# A nanobody against 6-carboxy-5,6,7,8-tetrahydropterin synthase

The starting design was a 117-residue nanobody, modelled against a largely helical surface of 6-carboxy-5,6,7,8-tetrahydropterin synthase from Chloroflexota. All structures and binding effects described here were computed, and would take experiments to confirm.

Target sequence, possibly one domain of the enzyme: MYQLFVEEHFDAAHYLPEYNGKCERLHGHRFKVVVRVEAESVGSDGTAYDFAEIKRLLRELLSQVDHTCLNELGPFSAKAPSSENIAAWLYWELQPRFEDTPVRLANVEVWESPTAGVSYSP

Starting nanobody, numbered sequentially along the chain: EVQLVESGGGLVQPGRSLTLSCAASGFPVLLYNMGWYRQAPGKQRELVAAIDFFDREYADSVKGRFTISRDNAKNSIYLQMNSLRPEDTALYYCAARLNVDEPYEYWGQGTQVTVSS

A model of the two together, with the target as the first chain:
Amino acid sequence: MYQLFVEEHFDAAHYLPEYNGKCERLHGHRFKVVVRVEAESVGSDGTAYDFAEIKRLLRELLSQVDHTCLNELGPFSAKAPSSENIAAWLYWELQPRFEDTPVRLANVEVWESPTAGVSYSP
Amino acid sequence: EVQLVESGGGLVQPGRSLTLSCAASGFPVLLYNMGWYRQAPGKQRELVAAIDFFDREYADSVKGRFTISRDNAKNSIYLQMNSLRPEDTALYYCAARLNVDEPYEYWGQGTQVTVSS
């Protein structure tokens, strides 16, 4: 079993409505996103899968949210754009892109700082 | 310029299947809350299926028979309609909004589905 991963970043603003009624102010992050896929074997060319393709798919998706206020986007109208919800959203938007491939999307990590991140898998 | 263009409607016999498409332009479908609505003559427009961030919502009358899906690469949503019945006859609309607490911002012109012998 091989686990391949790629890393990308995007910049976005968000706020999290407070549990106790305190309104968090809008602020920005440079989010780090790590995508991991699993492969059972390597192909005849000695590679398990193309890193460039994984990065292309991830960049394509992240370009839709880069330099936005996440709270104003449809996916986060009913759910706050926490790192947890961002990771889950990215996972399910990427999942269909791997259905016709020899690899499986294993998880998506979202880091809002160098020391705090979340990993999502179903 | 925003447009929603439905296609794939037609006349079909009961029990058959049909796939509706809604091609969006002017916005990315992955960033909007989208759905399919239908209106039969003399009736109010009703929700058929909506695609949510993590989930799909279906009217009770279509559960198990209809499936909503989204293709971000084609910037489109689809409605797969199986086991069609005469009561599914209606004009089917695609609709989009950013916030689920606000009115739908965009509507297509609709595509007719007629189910009869």

In the binder's CDR1 loop, Leu30 lay against target Leu61, Gln64 and Trp89, while Leu31 met target Leu73 and Trp89 and shared a backbone hydrogen bond with Gly74. In CDR2, Phe53 rested on target Pro75 and Trp89, and Phe54 on target Lys79 and Ala88. Asn99 of CDR3 touched target Ser77. From the framework, Arg70 formed a salt bridge and Asn72 a hydrogen bond with target Glu93.

## Leu30Phe and Phe54Arg

Per the model, binding after Leu30Phe and Phe54Arg moved downward from the start. No reliable pose emerged. A rigid ring may have crowded leucine's place beside target Leu61 and Trp89, or arginine may have been repelled by target Lys79. The start remained the running best.

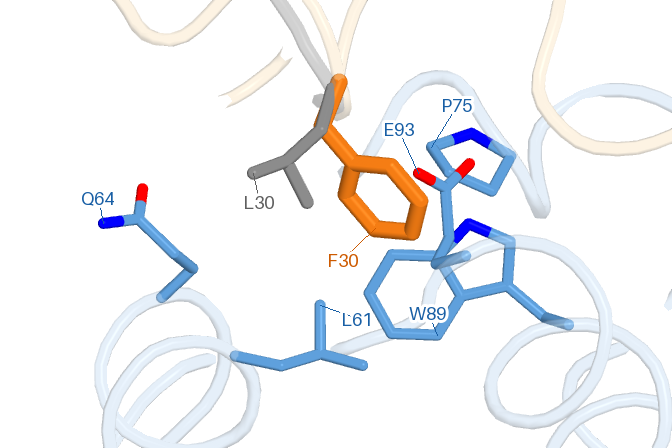
Leu30Phe is overlaid on the earlier pose, with the old side chain gray, the new one orange, and target residues including Leu61, Gln64 and Trp89 blue. Each close-up shows one of several predicted models, with close polar atoms joined by dashes; the description keeps to bonds found in a majority of the models.

## Asn33Leu and Phe54Val

Introducing Asn33Leu and Phe54Val gave much looser predicted binding. Asn33 of CDR1 had grazed target Gly74 and Ser77, where leucine could offer no side-chain hydrogen bond, and valine removed the ring beside target Lys79. Without a dependable pose, the cause stayed open. Both edits were dropped.

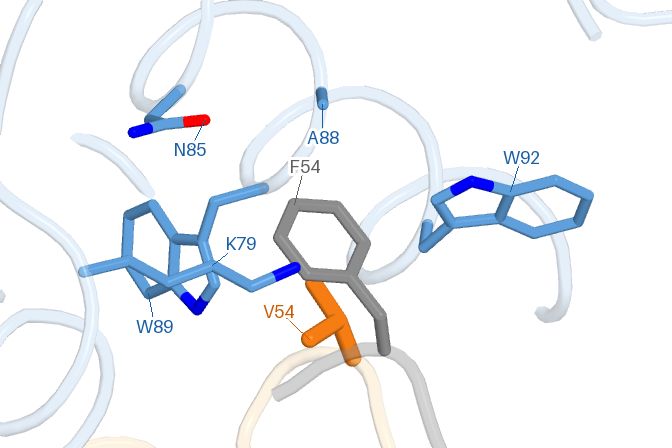
Phe54Val is overlaid on the earlier pose near target Lys79, Ala88 and Trp89.

## Phe53Val and Phe54Arg

Once Phe53Val and Phe54Arg were introduced, the modelled interaction weakened sharply. The variant, which could not be placed with confidence, was set aside. It lacked both CDR2 rings, and valine was perhaps too short to span target Pro75 and Trp89.

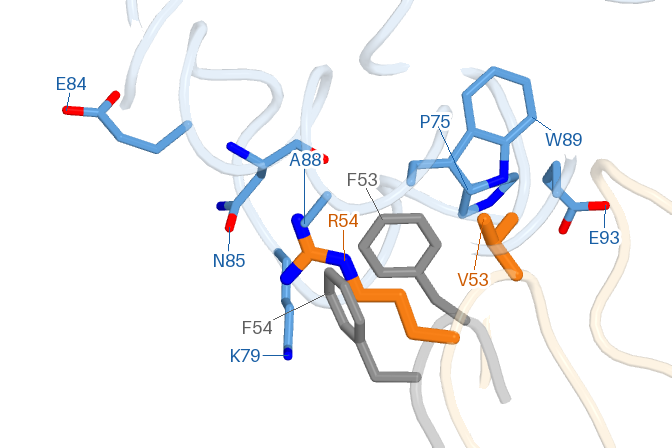
Phe53Val and Phe54Arg are overlaid on the earlier pose near target Pro75, Lys79 and Trp89.

## Pro28Ser and Phe54Leu

The Pro28Ser and Phe54Leu variant, built from the start, was predicted to be the stronger binder. In CDR1, Ser28 hydrogen-bonded to target Gln64, which proline had only brushed. Leu54 left target Lys79, kept Ala88 and reached Trp89 and Trp92, whose broad rings suit a nonpolar partner. Binder Phe53 also gained target Phe76 and Asn85. Either edit could have helped, and this became the running best.

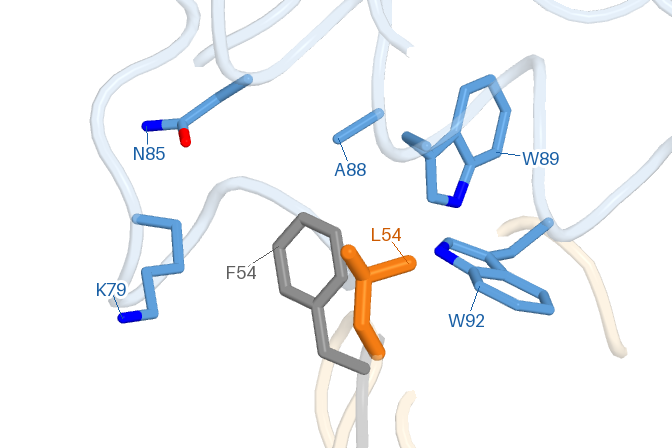
Phe54Leu is shown with target Lys79, Ala88, Trp89 and Trp92.

## Leu30His and Leu31Val

With Leu30His and Leu31Val, the computed verdict was a far looser binder than the running best, which stood. The new pose was uncertain. Leu30 had lain against target Leu61, Gln64, Trp89 and now Glu93, and Leu31 against target Leu73. A polar ring and a shorter branch plausibly covered this partly hydrophobic surface less well.

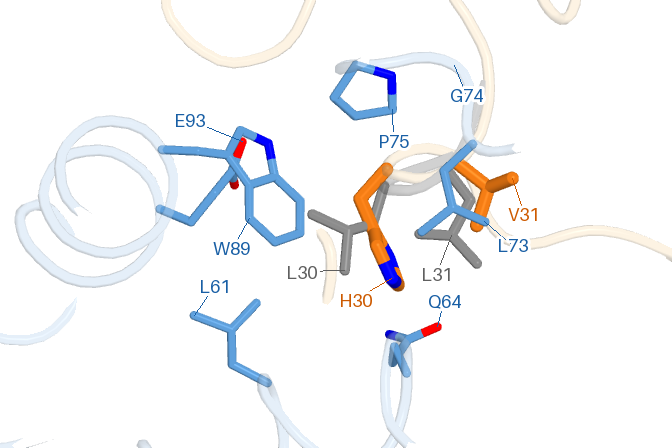
Leu30His and Leu31Val are overlaid on the earlier pose near target Leu61, Leu73 and Trp89.

## Asp52Val and Val100Arg

According to the model, binding rose after Asp52Val and Val100Arg. In CDR3, Val100 had skimmed target Ser77 and Ala78; arginine settled against both, with a backbone hydrogen bond to Ser77. In CDR2, Val52 lightly touched target Ala78, whereas aspartate had held no lasting contact. Binder Leu98 also met target Leu73. Closer seating of CDR3 may explain the gain, and both edits were carried forward.

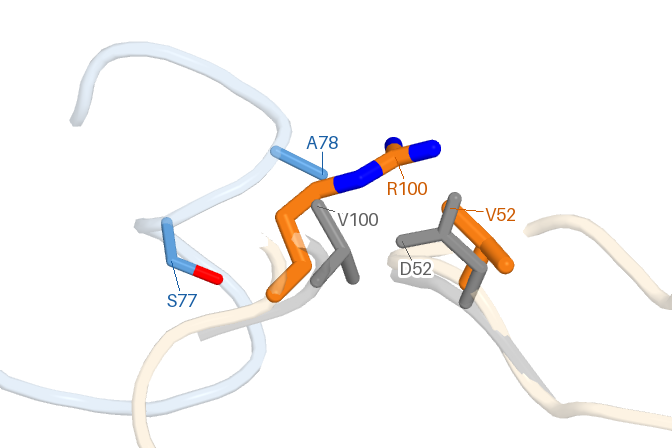
Asp52Val and Val100Arg are shown with target Ser77 and Ala78.

## Leu54Val and Arg100Lys

Introducing Leu54Val and Arg100Lys gave tighter predicted binding. Val54 kept target Trp89 and Trp92 but released Ala88. Lys100 retained the backbone hydrogen bond to target Ser77 and the packing against Ala88's more distant fellow alanine, Ala78, while losing its packing on Ser77. These leaner contacts did not explain the gain. The variant became the running best.

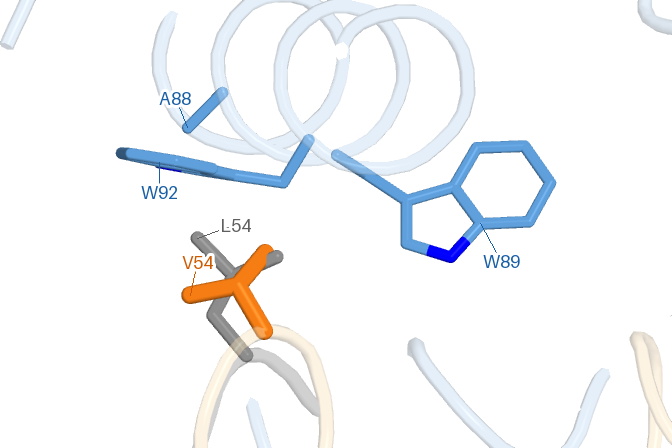
Leu54Val is shown with target Ala88, Trp89 and Trp92.

## Phe53Met and Leu98Tyr

Once Phe53Met and Leu98Tyr were in place, the computed interaction weakened greatly. Phe53 had been nested among target Pro75, Phe76, Lys79, Asn85 and Trp89, a site that flexible methionine might fill poorly. Leu98 had only skirted target Glu72, Leu73, Gly74 and Ser77. No trustworthy pose resulted, and neither edit was kept.

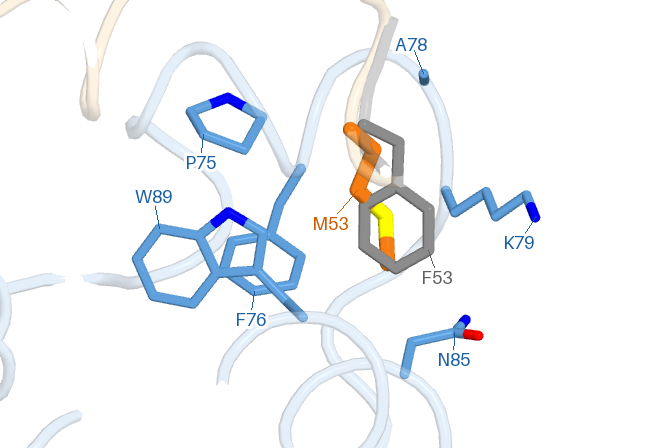
Phe53Met is shown with target Pro75, Phe76, Asn85 and Trp89.

## Tyr32His and Leu98Trp

Built from the running best, the Tyr32His and Leu98Trp variant was predicted to be the weaker binder. In CDR1, His32 grazed target Gly74 as tyrosine had. Trp98 leaned on target Glu72 and hydrogen-bonded to its backbone. The added contacts left the decline unexplained, and the pair was dropped.

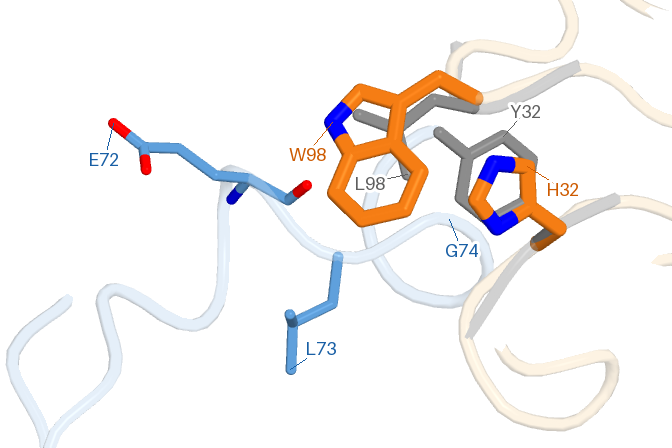
Tyr32His and Leu98Trp are shown with target Glu72, Leu73 and Gly74.

## Leu30Ile and Val54Pro

For Leu30Ile and Val54Pro, the prediction was a looser binder. Ile30 lost target Leu61, and Pro54 traded target Trp89 and Trp92 for Lys79. Binder Leu31 lost target Leu73, and Phe53 exchanged target Phe76 and Lys79 for Ala88. The lost nonpolar packing probably outweighed a regained hydrogen bond from Ser28 to target Gln64. The running best stood.

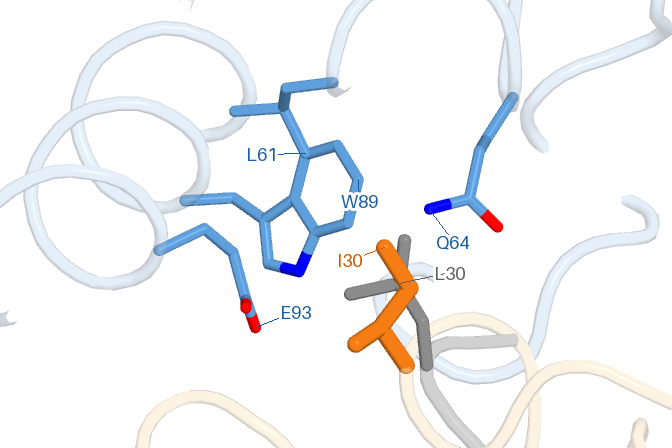
Leu30Ile is shown with target Leu61, Gln64, Trp89 and Glu93.

## Tyr32Leu and Val54Leu

Per the model, binding after Tyr32Leu and Val54Leu fell steeply. The contacts gave no clear reason: Leu32 still brushed target Gly74, and Leu54 added target Ala88 to the two tryptophans. Since Leu54 had served in earlier running bests, Tyr32 may have supported its own loop, though no variant isolated this. Both edits were discarded.

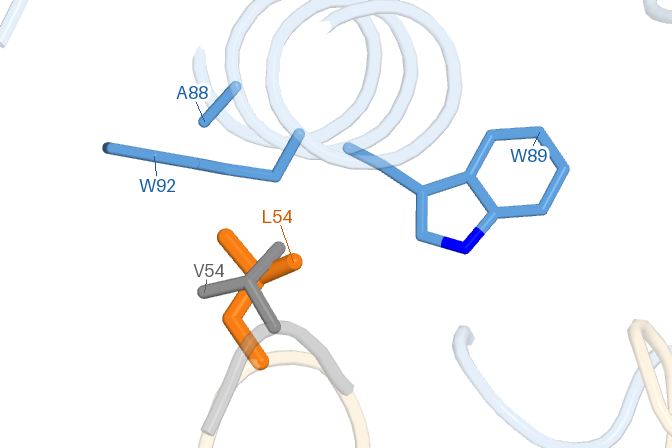
Val54Leu is shown with target Ala88, Trp89 and Trp92.

## Leu31Tyr and Asn33His

Introducing Leu31Tyr and Asn33His gave far looser predicted binding, with no settled pose. In the running best, which was retained, Asn33 now hydrogen-bonded to target Ser77 and the Gly74 backbone, while Leu31 held target Leu73 and Gly74. Bulkier rings may have disrupted this close approach.

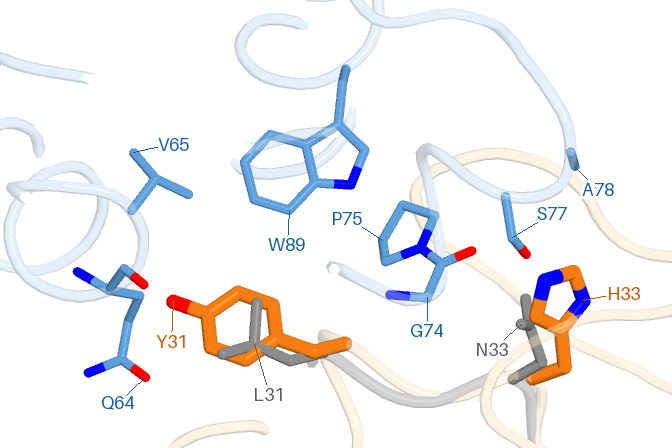
Leu31Tyr and Asn33His are overlaid on the earlier pose near target Gly74, Pro75 and Ser77.

## Phe53Tyr and Leu98Asp

Once Phe53Tyr and Leu98Asp were introduced, the modelled interaction weakened severely. The pose was unresolved, but a hydroxyl in the site by target Pro75 and Trp89 could be costly to bury, and aspartate could repel target Glu72. Neither edit was carried forward.

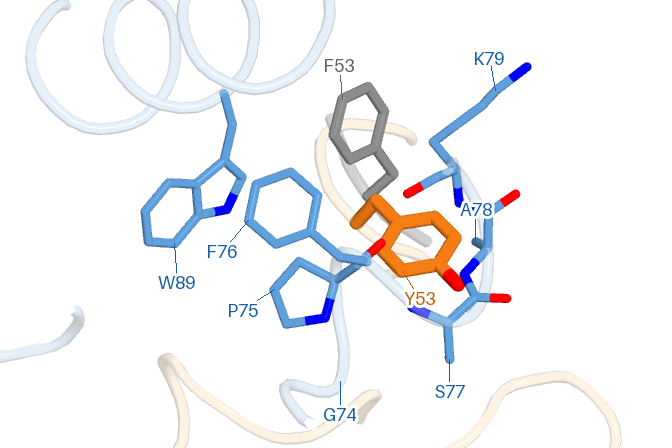
Phe53Tyr is overlaid on the earlier pose near target Pro75, Phe76 and Trp89.

## Asn33Ala and Lys100Val

The Asn33Ala and Lys100Val variant was computed to be much the weaker binder and was set aside. Its placement was unreliable. Alanine could not reproduce asparagine's hydrogen bonds to target Gly74 and Ser77, and valine may have unseated CDR3 from target Ser77 and Ala78.

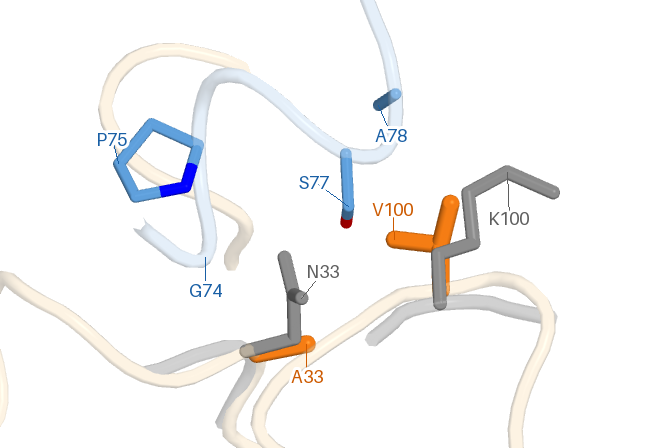
Asn33Ala and Lys100Val are overlaid on the earlier pose near target Gly74, Ser77 and Ala78.

## Phe53Ile and Asn99Asp

With Phe53Ile and Asn99Asp, the expected result was a far looser binder than the running best. No convincing pose was found. Isoleucine lacked the flat face that had met target Pro75 and Trp89, a plausible cause, although the new charge where Asn99 had grazed target Ser77 could have contributed. Both were dropped.

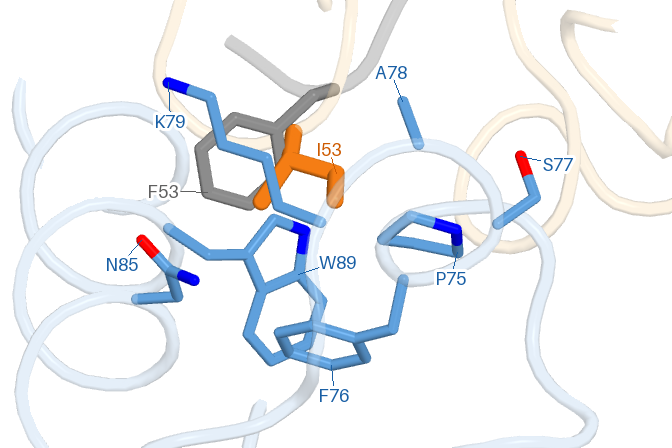
Phe53Ile is shown with target Pro75, Phe76, Asn85 and Trp89.

## Leu31Ile and Tyr32Phe

In the model, binding declined after Leu31Ile and Tyr32Phe. Ile31 preserved the contact with target Leu73 and the backbone bond to Gly74. Phe32 lost tyrosine's faint touch on that glycine, and binder Ser28 regained its bond to target Gln64. These small shifts did not account for the result, and the running best stood.

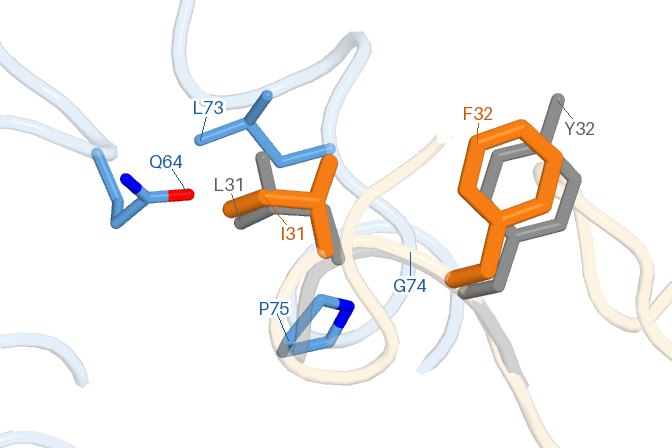
Leu31Ile and Tyr32Phe are shown with target Gln64, Leu73 and Gly74.

## Phe53Asp and Leu98Lys

Introducing Phe53Asp and Leu98Lys gave much looser computed binding and no credible pose. A small, charged aspartate was probably a poor substitute for the ring among target Pro75, Phe76 and Trp89. Lysine's effect near target Leu73 could not be separated from it, and neither was kept.

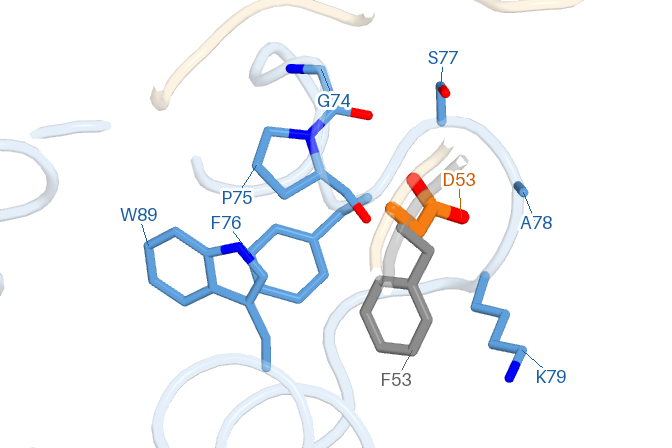
Phe53Asp is shown with target Pro75, Phe76, Lys79 and Trp89.

## Phe53Tyr and Lys100Val

Once Phe53Tyr and Lys100Val were made, the predicted interaction weakened sharply, leaving the pose in doubt. The hydroxyl may have fitted badly near target Phe76 and Trp89, or valine may have loosened the hold on target Ser77 and Ala78. The pair was discarded.

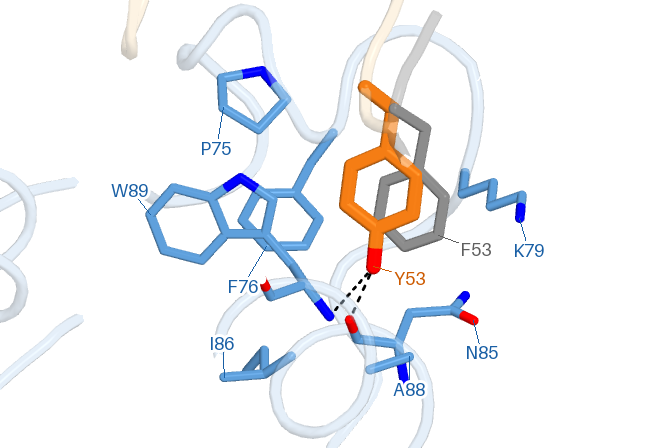
Phe53Tyr is shown with target Pro75, Phe76, Asn85 and Trp89.

## The overall best

The variant produced by Leu54Val and Arg100Lys ranked highest and was predicted to bind far better than the start. Its net edits were Pro28Ser, Asp52Val, Phe54Val and Val100Lys.

Final nanobody: EVQLVESGGGLVQPGRSLTLSCAASGFSVLLYNMGWYRQAPGKQRELVAAIVFVDREYADSVKGRFTISRDNAKNSIYLQMNSLRPEDTALYYCAARLNKDEPYEYWGQGTQVTVSS

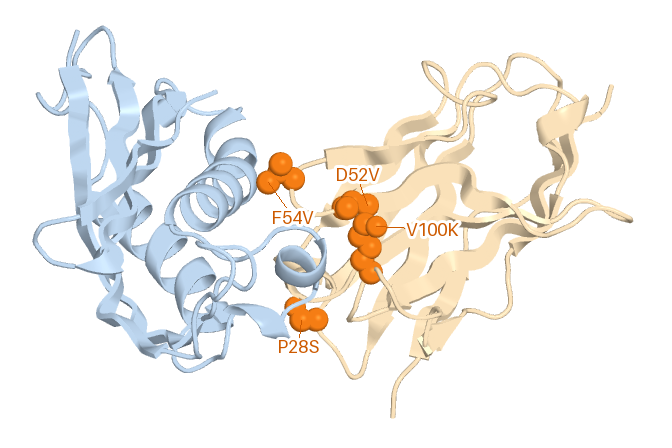
The final complex is shown with the target pale blue, the binder pale orange and the side chains that differ from the start as orange spheres.

## What this target wants from a binder

Because edits came in pairs, preferences at single positions remain inferences. The predictions favored nonpolar side chains around target Trp89: leucine at binder position 30, reaching target Leu61; phenylalanine at 53, against target Pro75 and Phe76; and an aliphatic residue such as valine at 54, reaching target Trp92.

Along target Leu73 to Ala78, they favored close packing and hydrogen bonds from binder Leu31, Asn33 and a long, basic residue at 100, with Tyr32 and Leu98 retained alongside. Framework Arg70 and Asn72 paired with target Glu93 but were never varied.

The predictions disfavored every variant that replaced binder Phe53, even with tyrosine, altered positions 30 to 33, replaced Leu98, or put arginine or proline at 54. Extra contacts alone did not ensure better predicted binding.